# Side-chain replacements in a minibinder against dual specificity phosphatase 28

The target is dual specificity phosphatase 28 from Clupeocephala, or possibly one domain of it: MQPLSQVTNSLAISNARAACSPDLLQREAVTLCINVTRRQPFPDAPVTVARVAVSDRPEDDLYSHLDACADAIHAEALKGGRSLVYCKNGRSRSAAVCVAYLMKHQQMALADALKKVKAARPVIAPNPGFLAQLQRYEDELRTRRDSQPSQTSSSSPNPENPPLTIR

The starting design is a 72-residue minibinder: MRIRVEFAYDPAGKNVWIAVEMTEGERSATVYFRVPRENLTPDGLRRIARLLEESRERFEREGNFSLFQTID

Co-folded model of the target and the binder:
Amino acid sequence: MQPLSQVTNSLAISNARAACSPDLLQREAVTLCINVTRRQPFPDAPVTVARVAVSDRPEDDLYSHLDACADAIHAEALKGGRSLVYCKNGRSRSAAVCVAYLMKHQQMALADALKKVKAARPVIAPNPGFLAQLQRYEDELRTRRDSQPSQTSSSSPNPENPPLTIR
Amino acid sequence: MRIRVEFAYDPAGKNVWIAVEMTEGERSATVYFRVPRENLTPDGLRRIARLLEESRERFEREGNFSLFQTID
């Protein structure tokens, strides 16, 4: 069985087959699984799970999930846990989510984040629609950093960014 | 060596995105191009072709990599 690919000390990426190995999840001390698929199963293991139901198609909306996924990974790391992000093949959807996390919480530019995930898992190749969505996310993150709000921004809620559903 | 080309267009209308994946055995490289619409011209395409030629040579030397290029 192919092992999990370590992106950071607290974040790994894999395909669905590896993610659904309870022994591997236990050995790697995985505490949160983010399943970036419509149909792949969750592991039969005592871990926190969340689904991001998207297909590996350039026109599918991954963007609206990126911020919540990045924050869930970060929150898990802060409490000493380890996140596994997976999709069917561990090549496109899950890679894009890992890139988004690195951009937001490790302050990496898109190109550098992509390089880091590729170094950890050489097979990744997010589809070009997801690259466009990641570029949009990079622009959004820059806008937030340039806008140093000194008070509540009215929290102009973005209804296109629903919270990640966690069990 | 297998070559796979995918493209997507930016719904905001500013860019065409192109991914060129080269694979051989366990090795893979992907070059992503962001092409502003105004540069989707014969000259822009020739620049893409030159960059792809360079990337193919790099793939033969190094194997696994990802590159991101804007065609401006």
């Amino acid at each position: 069985m192919q092992p999990l690919s370590q992106v950071t000390n607290s974040l790994a990426i894999s395909n669905a087959r590896a993610a659904c190995s309870p022994d591997l999840l236990q050995r790697e001390a995985v505490t949160l699984c983010i399943n970036v698929t419509r149909r792949q199963p969750f592991p039969d293991a005592p871990v926190t799970v969340a689904r991001v139901a998207v297909s590996d198609r350039p026109e599918d909306d991954l963007y609206s999930h990126l911020d919540a996924c990045a924050d869930a990974i970060h929150a898990e790391a802060l409490k000493g846990g380890r996140s596994l992000v997976y999709c069917k093949n561990g090549r496109s959807r899950s890679a894009a989510v890992c890139v988004a996390y690195l951009m937001k919480h490790q302050q990496m530019a898109l190109a550098d984040a992509l390089k880091k995930v590729k170094a950890a898992r050489p097979v990744i190749a997010p589809n070009p629609g997801f690259l466009a969505q990641l570029q949009r996310y990079e622009d959004e993150l820059r806008t937030r950093r340039d806008s140093q709000p000194s008070q509540t921004s009215s929290s102009s809620p973005n209804p296109e960014n629903p919270p990640l559903t966690i069990r | 060596m297998r070559i796979r080309v995918e493209f997507a267009y930016d719904p905001a209308g500013k860019n065409v995105w192109i991914a060129v994946e080269m694979t051989e055995g366990e090795r893979s490289a992907t070059v992503y191009f962001r092409v502003p619409r105004e540069n989707l011209t014969p000259d822009g395409l020739r620049r893409i072709a030159r960059l792809l030629e360079e990337s193919r040579e790099r793939f033969e030397r190094e194997g696994n990599f990802s590159l991101f290029q804007t065609i401006d």

The site includes a target helix bearing Leu114 and Lys118, a loop from Pro122 to Asn127, a helix bearing Pro128, Leu131, Ala132 and Gln135, and Arg91 on a separate loop. The binder meets this surface with four β-strands. All structures and outcomes here, whether gains, losses or ties, are computed rather than measured. Each mutant is made from the best design so far, called the working design, and compared with it.

## Arg27 to Gln

What happens when binder Arg27, on the third strand, becomes Gln?

The mutant comes out ahead in the prediction and becomes the working design. Neither side chain keeps a steady contact with the target. Binder Ser66 newly touches target Lys118, but the contacts offer no direct explanation for the gain.

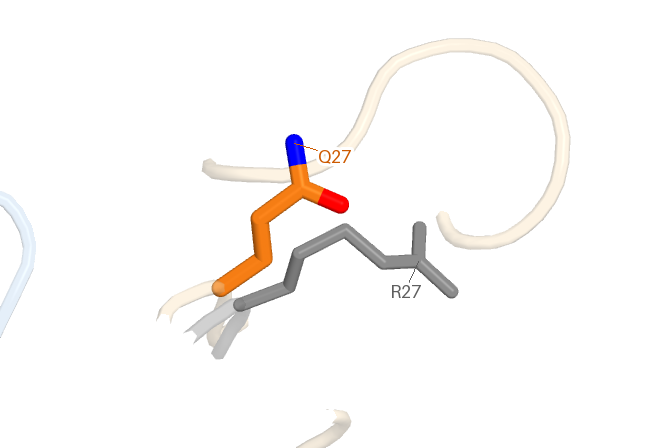
Arg27 to Gln, with the old side chain gray and the new one orange; target residues, blue in other close-ups, are too distant to appear. These views use one predicted model apiece and draw its polar contacts as dashes; the description keeps to bonds found in a majority of the models.

## Glu21 to Leu

How does the binder fare with Leu in place of Glu21 on its second strand?

It underperforms badly in silico, so Glu21 stays. The glutamate forms a salt bridge with target Arg91, whereas leucine rests against target Ala125, and binder Ser66 also loses touch with target Leu114. An unfavorable approach between binder Arg4 and target Arg91 disappears, but this relief and the new nonpolar contact apparently cannot repay the lost charge pair.

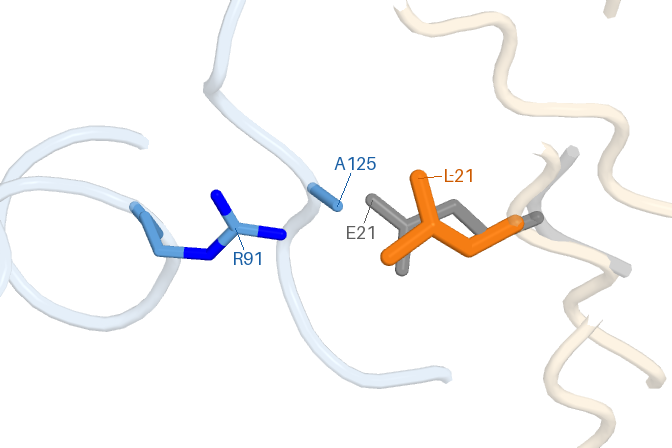
Glu21 to Leu, with target Arg91 and Ala125.

## Ser66 to Ile

What comes of changing Ser66 to Ile on the binder's fourth strand?

This mutant outperforms the working design in silico, and Ile66 is carried forward. Serine touches target Leu114 and Lys118; isoleucine keeps these and adds Lys115, although binder Tyr32 loses its contact with Leu114. Lysine has a long hydrocarbon stem beneath its charge, so this helix face plausibly suits a nonpolar partner.

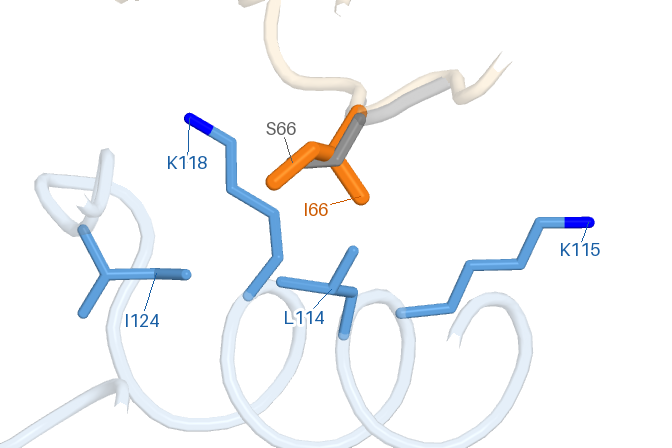
Ser66 to Ile, with target Leu114, Lys115, Lys118 and Ile124.

## Ile66 to Gln

And if the binder's new Ile66 becomes Gln?

The prediction puts it far behind, and isoleucine remains. Glutamine still reaches target Leu114 and Lys118 but misses Lys115, while binder Glu6 picks up target Pro58. A flexible chain with a polar tip probably covers the helix less well.

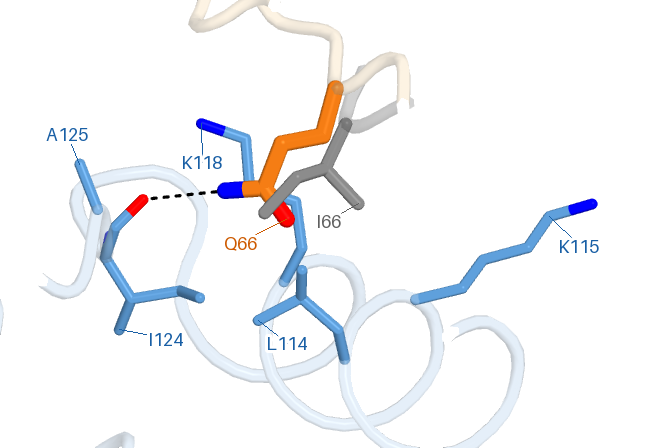
Ile66 to Gln, near target Leu114, Lys115 and Lys118.

## Glu6 to Asp

What is the effect of shortening Glu6 to Asp on the binder's first strand?

The designs come out about level, and Glu6 is retained. Either acid lies against target Pro128, suggesting that this contact does not need glutamate's extra reach.

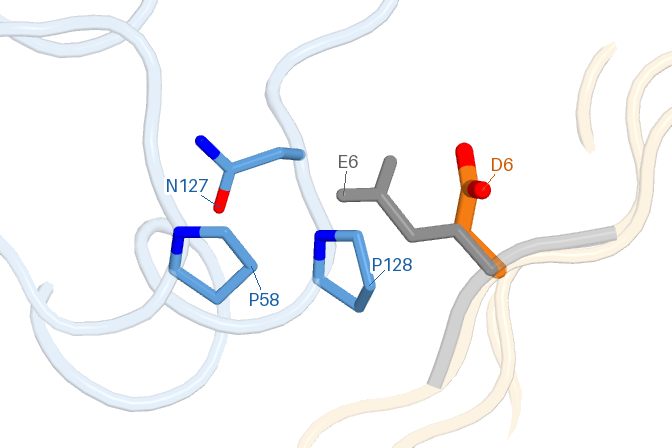
Glu6 to Asp, with target Pro58, Asn127 and Pro128.

## Ile66 to Leu

How does binder Ile66 compare with its isomer, Leu?

Leucine underperforms by a wide margin in silico and is dropped. Like serine and glutamine, it touches target Leu114 and Lys118 without Lys115. Hydrophobicity alone therefore seems insufficient: isoleucine branches at the β-carbon, which favors strands and may fit this helix better. The contacts alone do not explain why the loss is so large.

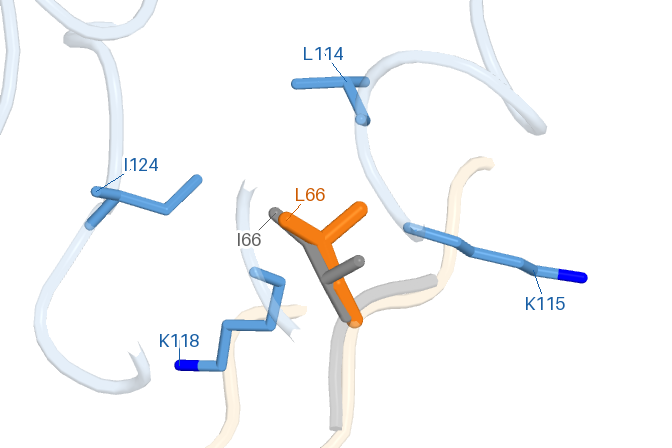
Ile66 to Leu, beside target Leu114, Lys115, Lys118 and Ile124.

## Ser28 to Tyr

What follows when Ser28, on the binder's third strand, becomes Tyr?

The mutant comes out behind in the prediction, so Ser28 stays. The serine side chain hydrogen-bonds to target Lys118 and to the backbone of target Pro122. Tyrosine preserves only the separate bond from the binder's backbone to Lys118, and leans on target Pro122 and Val123. That packing appears to be worth less than a well-placed hydroxyl, even with binder Thr30 now against target Ala125.

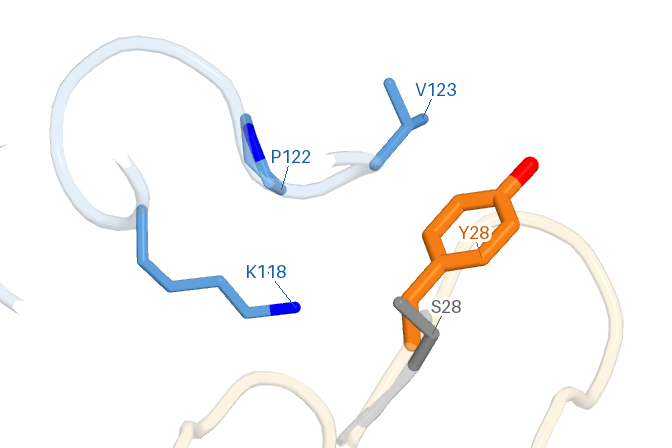
Ser28 to Tyr, with target Lys118, Pro122 and Val123.

## Trp17 to Ser

Where does replacing Trp17 with Ser, on the second strand, leave the binder?

It lands far behind in the prediction, and Trp17 is kept. The indole spreads across target Pro128, Leu131, Ala132 and Gln135, while serine reaches only Pro128. Uncovering this largely nonpolar patch is the likely cost, despite a new contact between binder Phe68 and target Gln135.

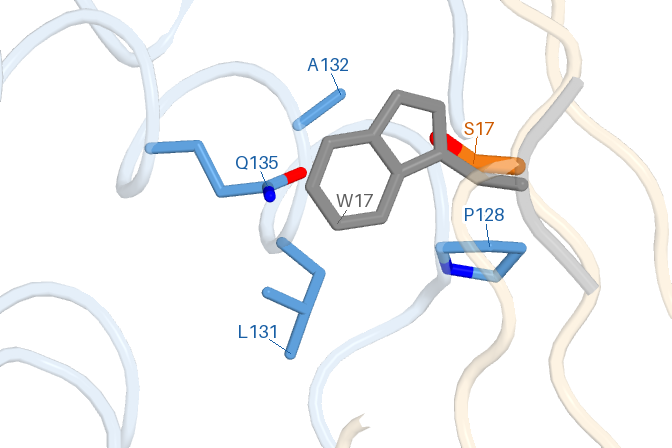
Trp17 to Ser, facing target Pro128, Leu131, Ala132 and Gln135.

## Thr30 to Tyr

What does Tyr do in place of Thr30 on the binder's third strand?

It underperforms heavily in silico and is set aside. Threonine only grazes target Ala125; tyrosine presses against it and hydrogen-bonds to target Arg91. However, binder Ser28 loses its backbone bond to target Lys118 and its bond to the Pro122 backbone. The bulky ring may make its own contacts by displacing the strand.

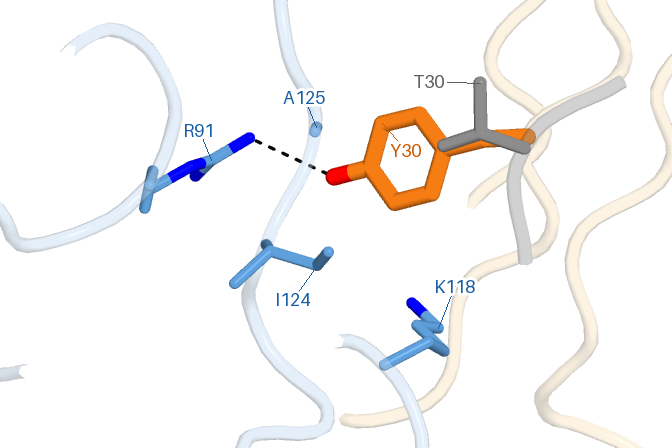
Thr30 to Tyr, among target Arg91, Lys118, Ile124 and Ala125.

## Ser28 to Ala

What if binder Ser28 becomes Ala?

Alanine comes out behind in the prediction, leaving serine in place. The binder's backbone bond to target Lys118 survives, but the side-chain bonds to Lys118 and Pro122 vanish. Since a small and a large replacement both lose these bonds and both fall behind, the serine hydroxyl is probably what matters.

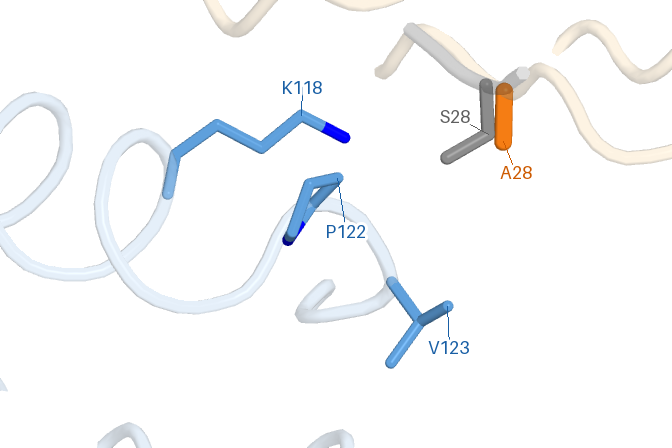
Ser28 to Ala, with target Lys118, Pro122 and Val123.

## Trp17 to Ile

How does the binder respond to Ile in place of Trp17?

The result is roughly a tie in silico, and the working design keeps tryptophan. Isoleucine holds target Pro128 and Ala132 but gives up Leu131 and Gln135, while binder Phe68 settles against target Leu110 and Leu131. A medium-sized hydrophobic residue, helped by this neighbor, may preserve coverage that serine cannot.

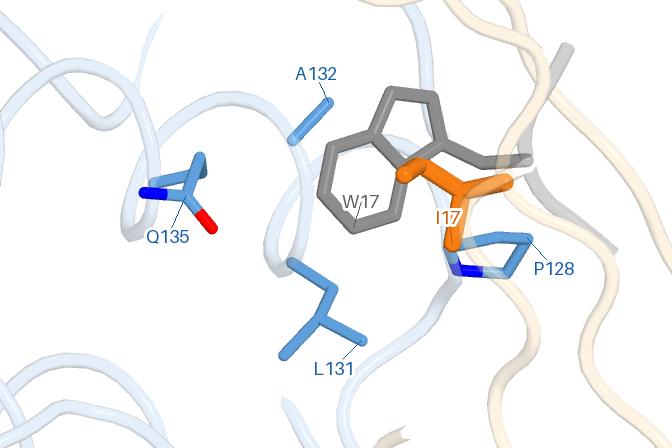
Trp17 to Ile, facing target Pro128, Leu131, Ala132 and Gln135.

## Phe68 to Ile

What results from changing Phe68 to Ile on the binder's fourth strand?

The mutant outperforms the working design in silico and takes its place. Phenylalanine merely brushes target Leu110 and Gln135, whereas isoleucine nestles among Leu110, Ala111, Leu114 and Leu131. Binder Tyr32 also regains target Leu114. The smaller, branched side chain seems to fit the hydrophobic surface between the helices better than a flat ring.

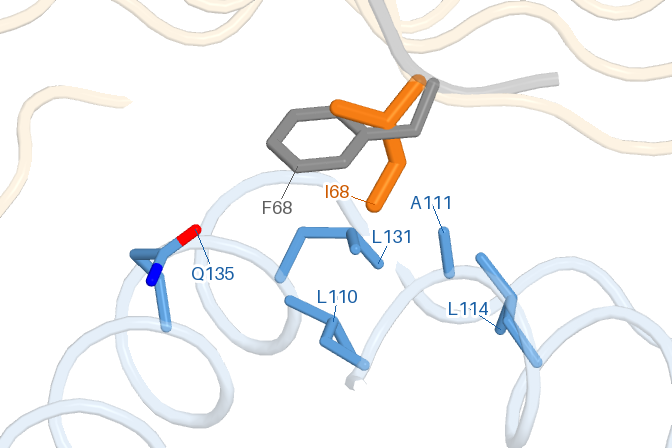
Phe68 to Ile, with target Leu110, Ala111, Leu114, Leu131 and Gln135.

## Thr23 to Ile

What about Thr23 to Ile on the binder's second strand?

The prediction hardly moves, and Thr23 stays. Neither residue has a lasting contact with the target, so the added hydrophobic surface presumably has nothing there to cover.

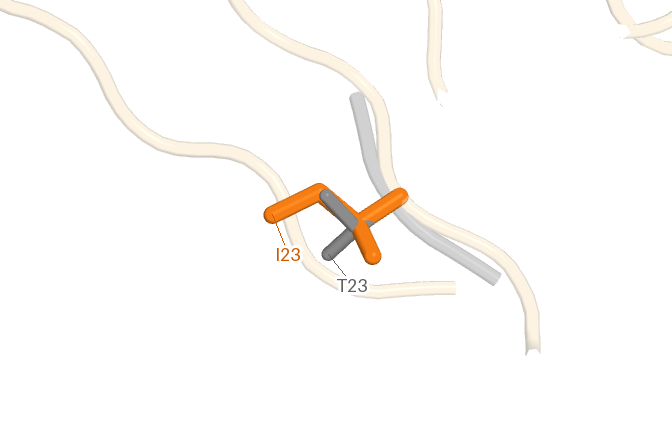
Thr23 to Ile, with no target residue near enough to show.

## Thr30 to Val

How does Val fare in place of binder Thr30?

It finishes about even in silico and is not adopted. Valine sits more firmly against target Ala125, binder Glu21 also touches that alanine, and binder Asn64 meets target Pro122. In exchange, binder Ser28 loses its bond to the Pro122 backbone and binder Tyr32 leaves target Leu114. Unlike tyrosine, valine matches threonine's size and spares the backbone bond from Ser28 to target Lys118, which may be why it is tolerated.

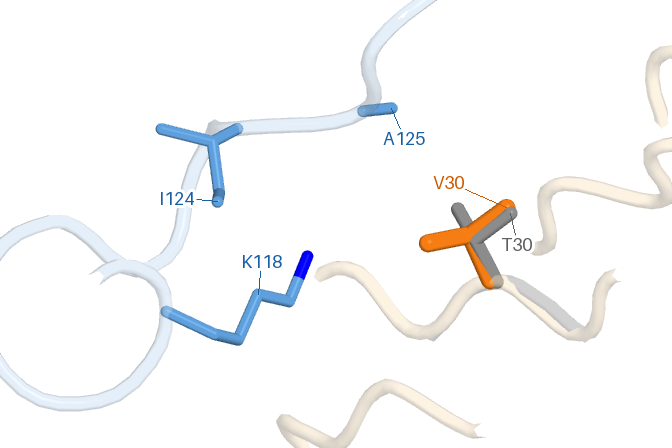
Thr30 to Val, near target Lys118, Ile124 and Ala125.

## Glu6 to Gln

What happens when binder Glu6 becomes the uncharged Gln?

The mutant is on a par with the working design in the prediction, and Glu6 remains. The contact with target Pro128 persists, as it does with aspartate, so the negative charge looks dispensable here.

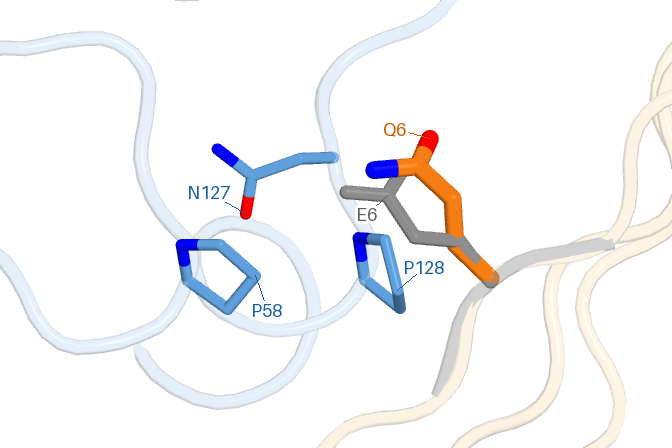
Glu6 to Gln, with target Pro58, Asn127 and Pro128.

## Ala19 to Tyr

What comes of replacing Ala19 with Tyr on the binder's second strand?

Tyrosine underperforms in silico, so alanine is kept. Both touch target Pro128, and the ring extends to target Ala125, which binder Thr30 now also contacts. Yet binder Trp17 loses its hold on Pro128, suggesting that the larger residue crowds a useful neighbor.

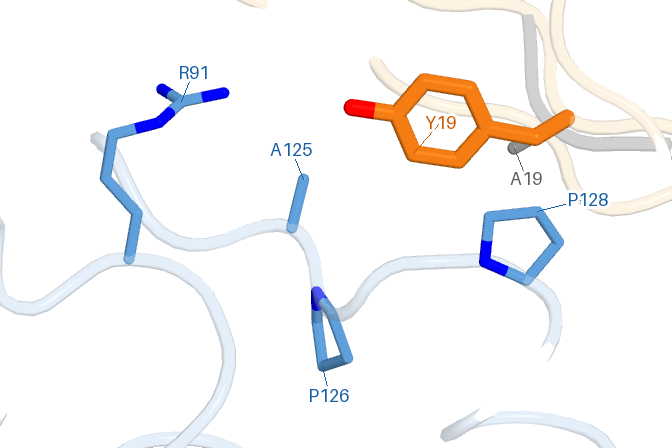
Ala19 to Tyr, among target Arg91, Ala125, Pro126 and Pro128.

## Lys14 to Arg

How does Arg compare with Lys14 in a binder loop?

The prediction is essentially unchanged, and Lys14 stays. The replacement conserves the positive charge, and neither side chain consistently engages the target.

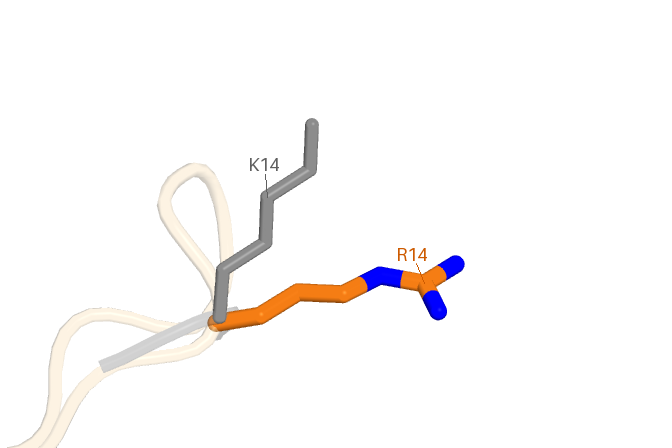
Lys14 to Arg, with no target residue close enough to appear.

## Asn64 to Trp

What does Trp do in place of Asn64, in the loop before the binder's fourth strand?

It comes out behind in the prediction and is not kept. Asparagine lightly skims target Lys118 and Pro122, while tryptophan lies against Lys118 and Ala119. The contacts do not account for the loss, though a large ring may be awkward in this loop.

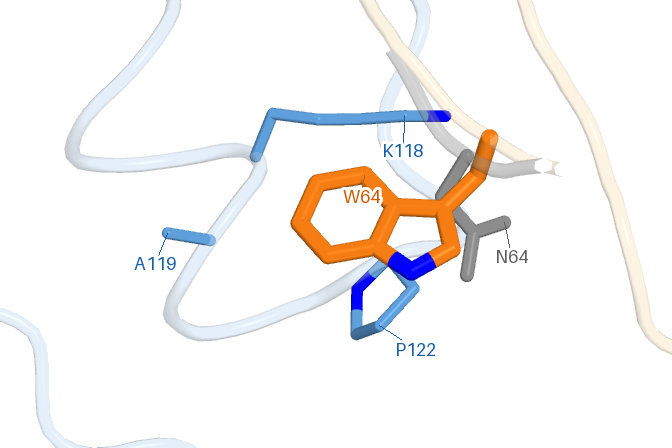
Asn64 to Trp, with target Lys118, Ala119 and Pro122.

## The final design

The best design overall combines Arg27 to Gln, Ser66 to Ile and Phe68 to Ile: MRIRVEFAYDPAGKNVWIAVEMTEGEQSATVYFRVPRENLTPDGLRRIARLLEESRERFEREGNFILIQTID

It comes out far ahead of the starting design in the prediction, and its interface is modelled with confidence.

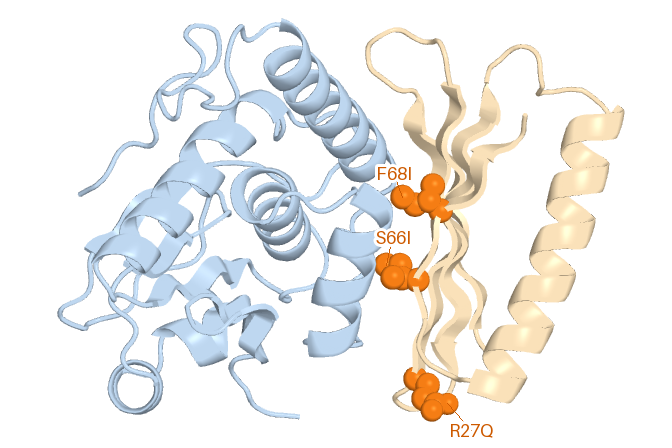
The whole final complex, with the target pale blue, the binder pale orange and the side chains that differ from the start as orange spheres.

## What does this target want from a binder?

The predictions favor well-fitted hydrophobic side chains against the target's helices. Binder Ile66 covers target Leu114, Lys115 and Lys118, and binder Ile68 covers Leu110, Ala111, Leu114 and Leu131. Shape appears to count, since Leu at 66 and Phe at 68 do less well. Binder position 17 favors a substantial nonpolar residue over target Pro128 and Ala132: Trp serves, as does Ile when tested alongside Phe68.

They also favor keeping the polar anchors, with binder Glu21 paired to target Arg91 and binder Ser28 hydrogen-bonded to target Lys118 and Pro122. Binder Tyr32 touches target Leu114, Pro126 and Leu131 and bonds to the Pro126 backbone, though no mutant tests its importance. Gln is preferred to Arg at binder position 27 for no evident reason, and positions 6, 14 and 23 tolerate the replacements tried.

The predictions disfavor removing those anchors, putting Ser at binder position 17 or Gln at 66, and placing large aromatic rings at 19, 28, 30 or 64. Each of those rings makes new contacts and still falls behind, so added contact has to be weighed against what it may displace.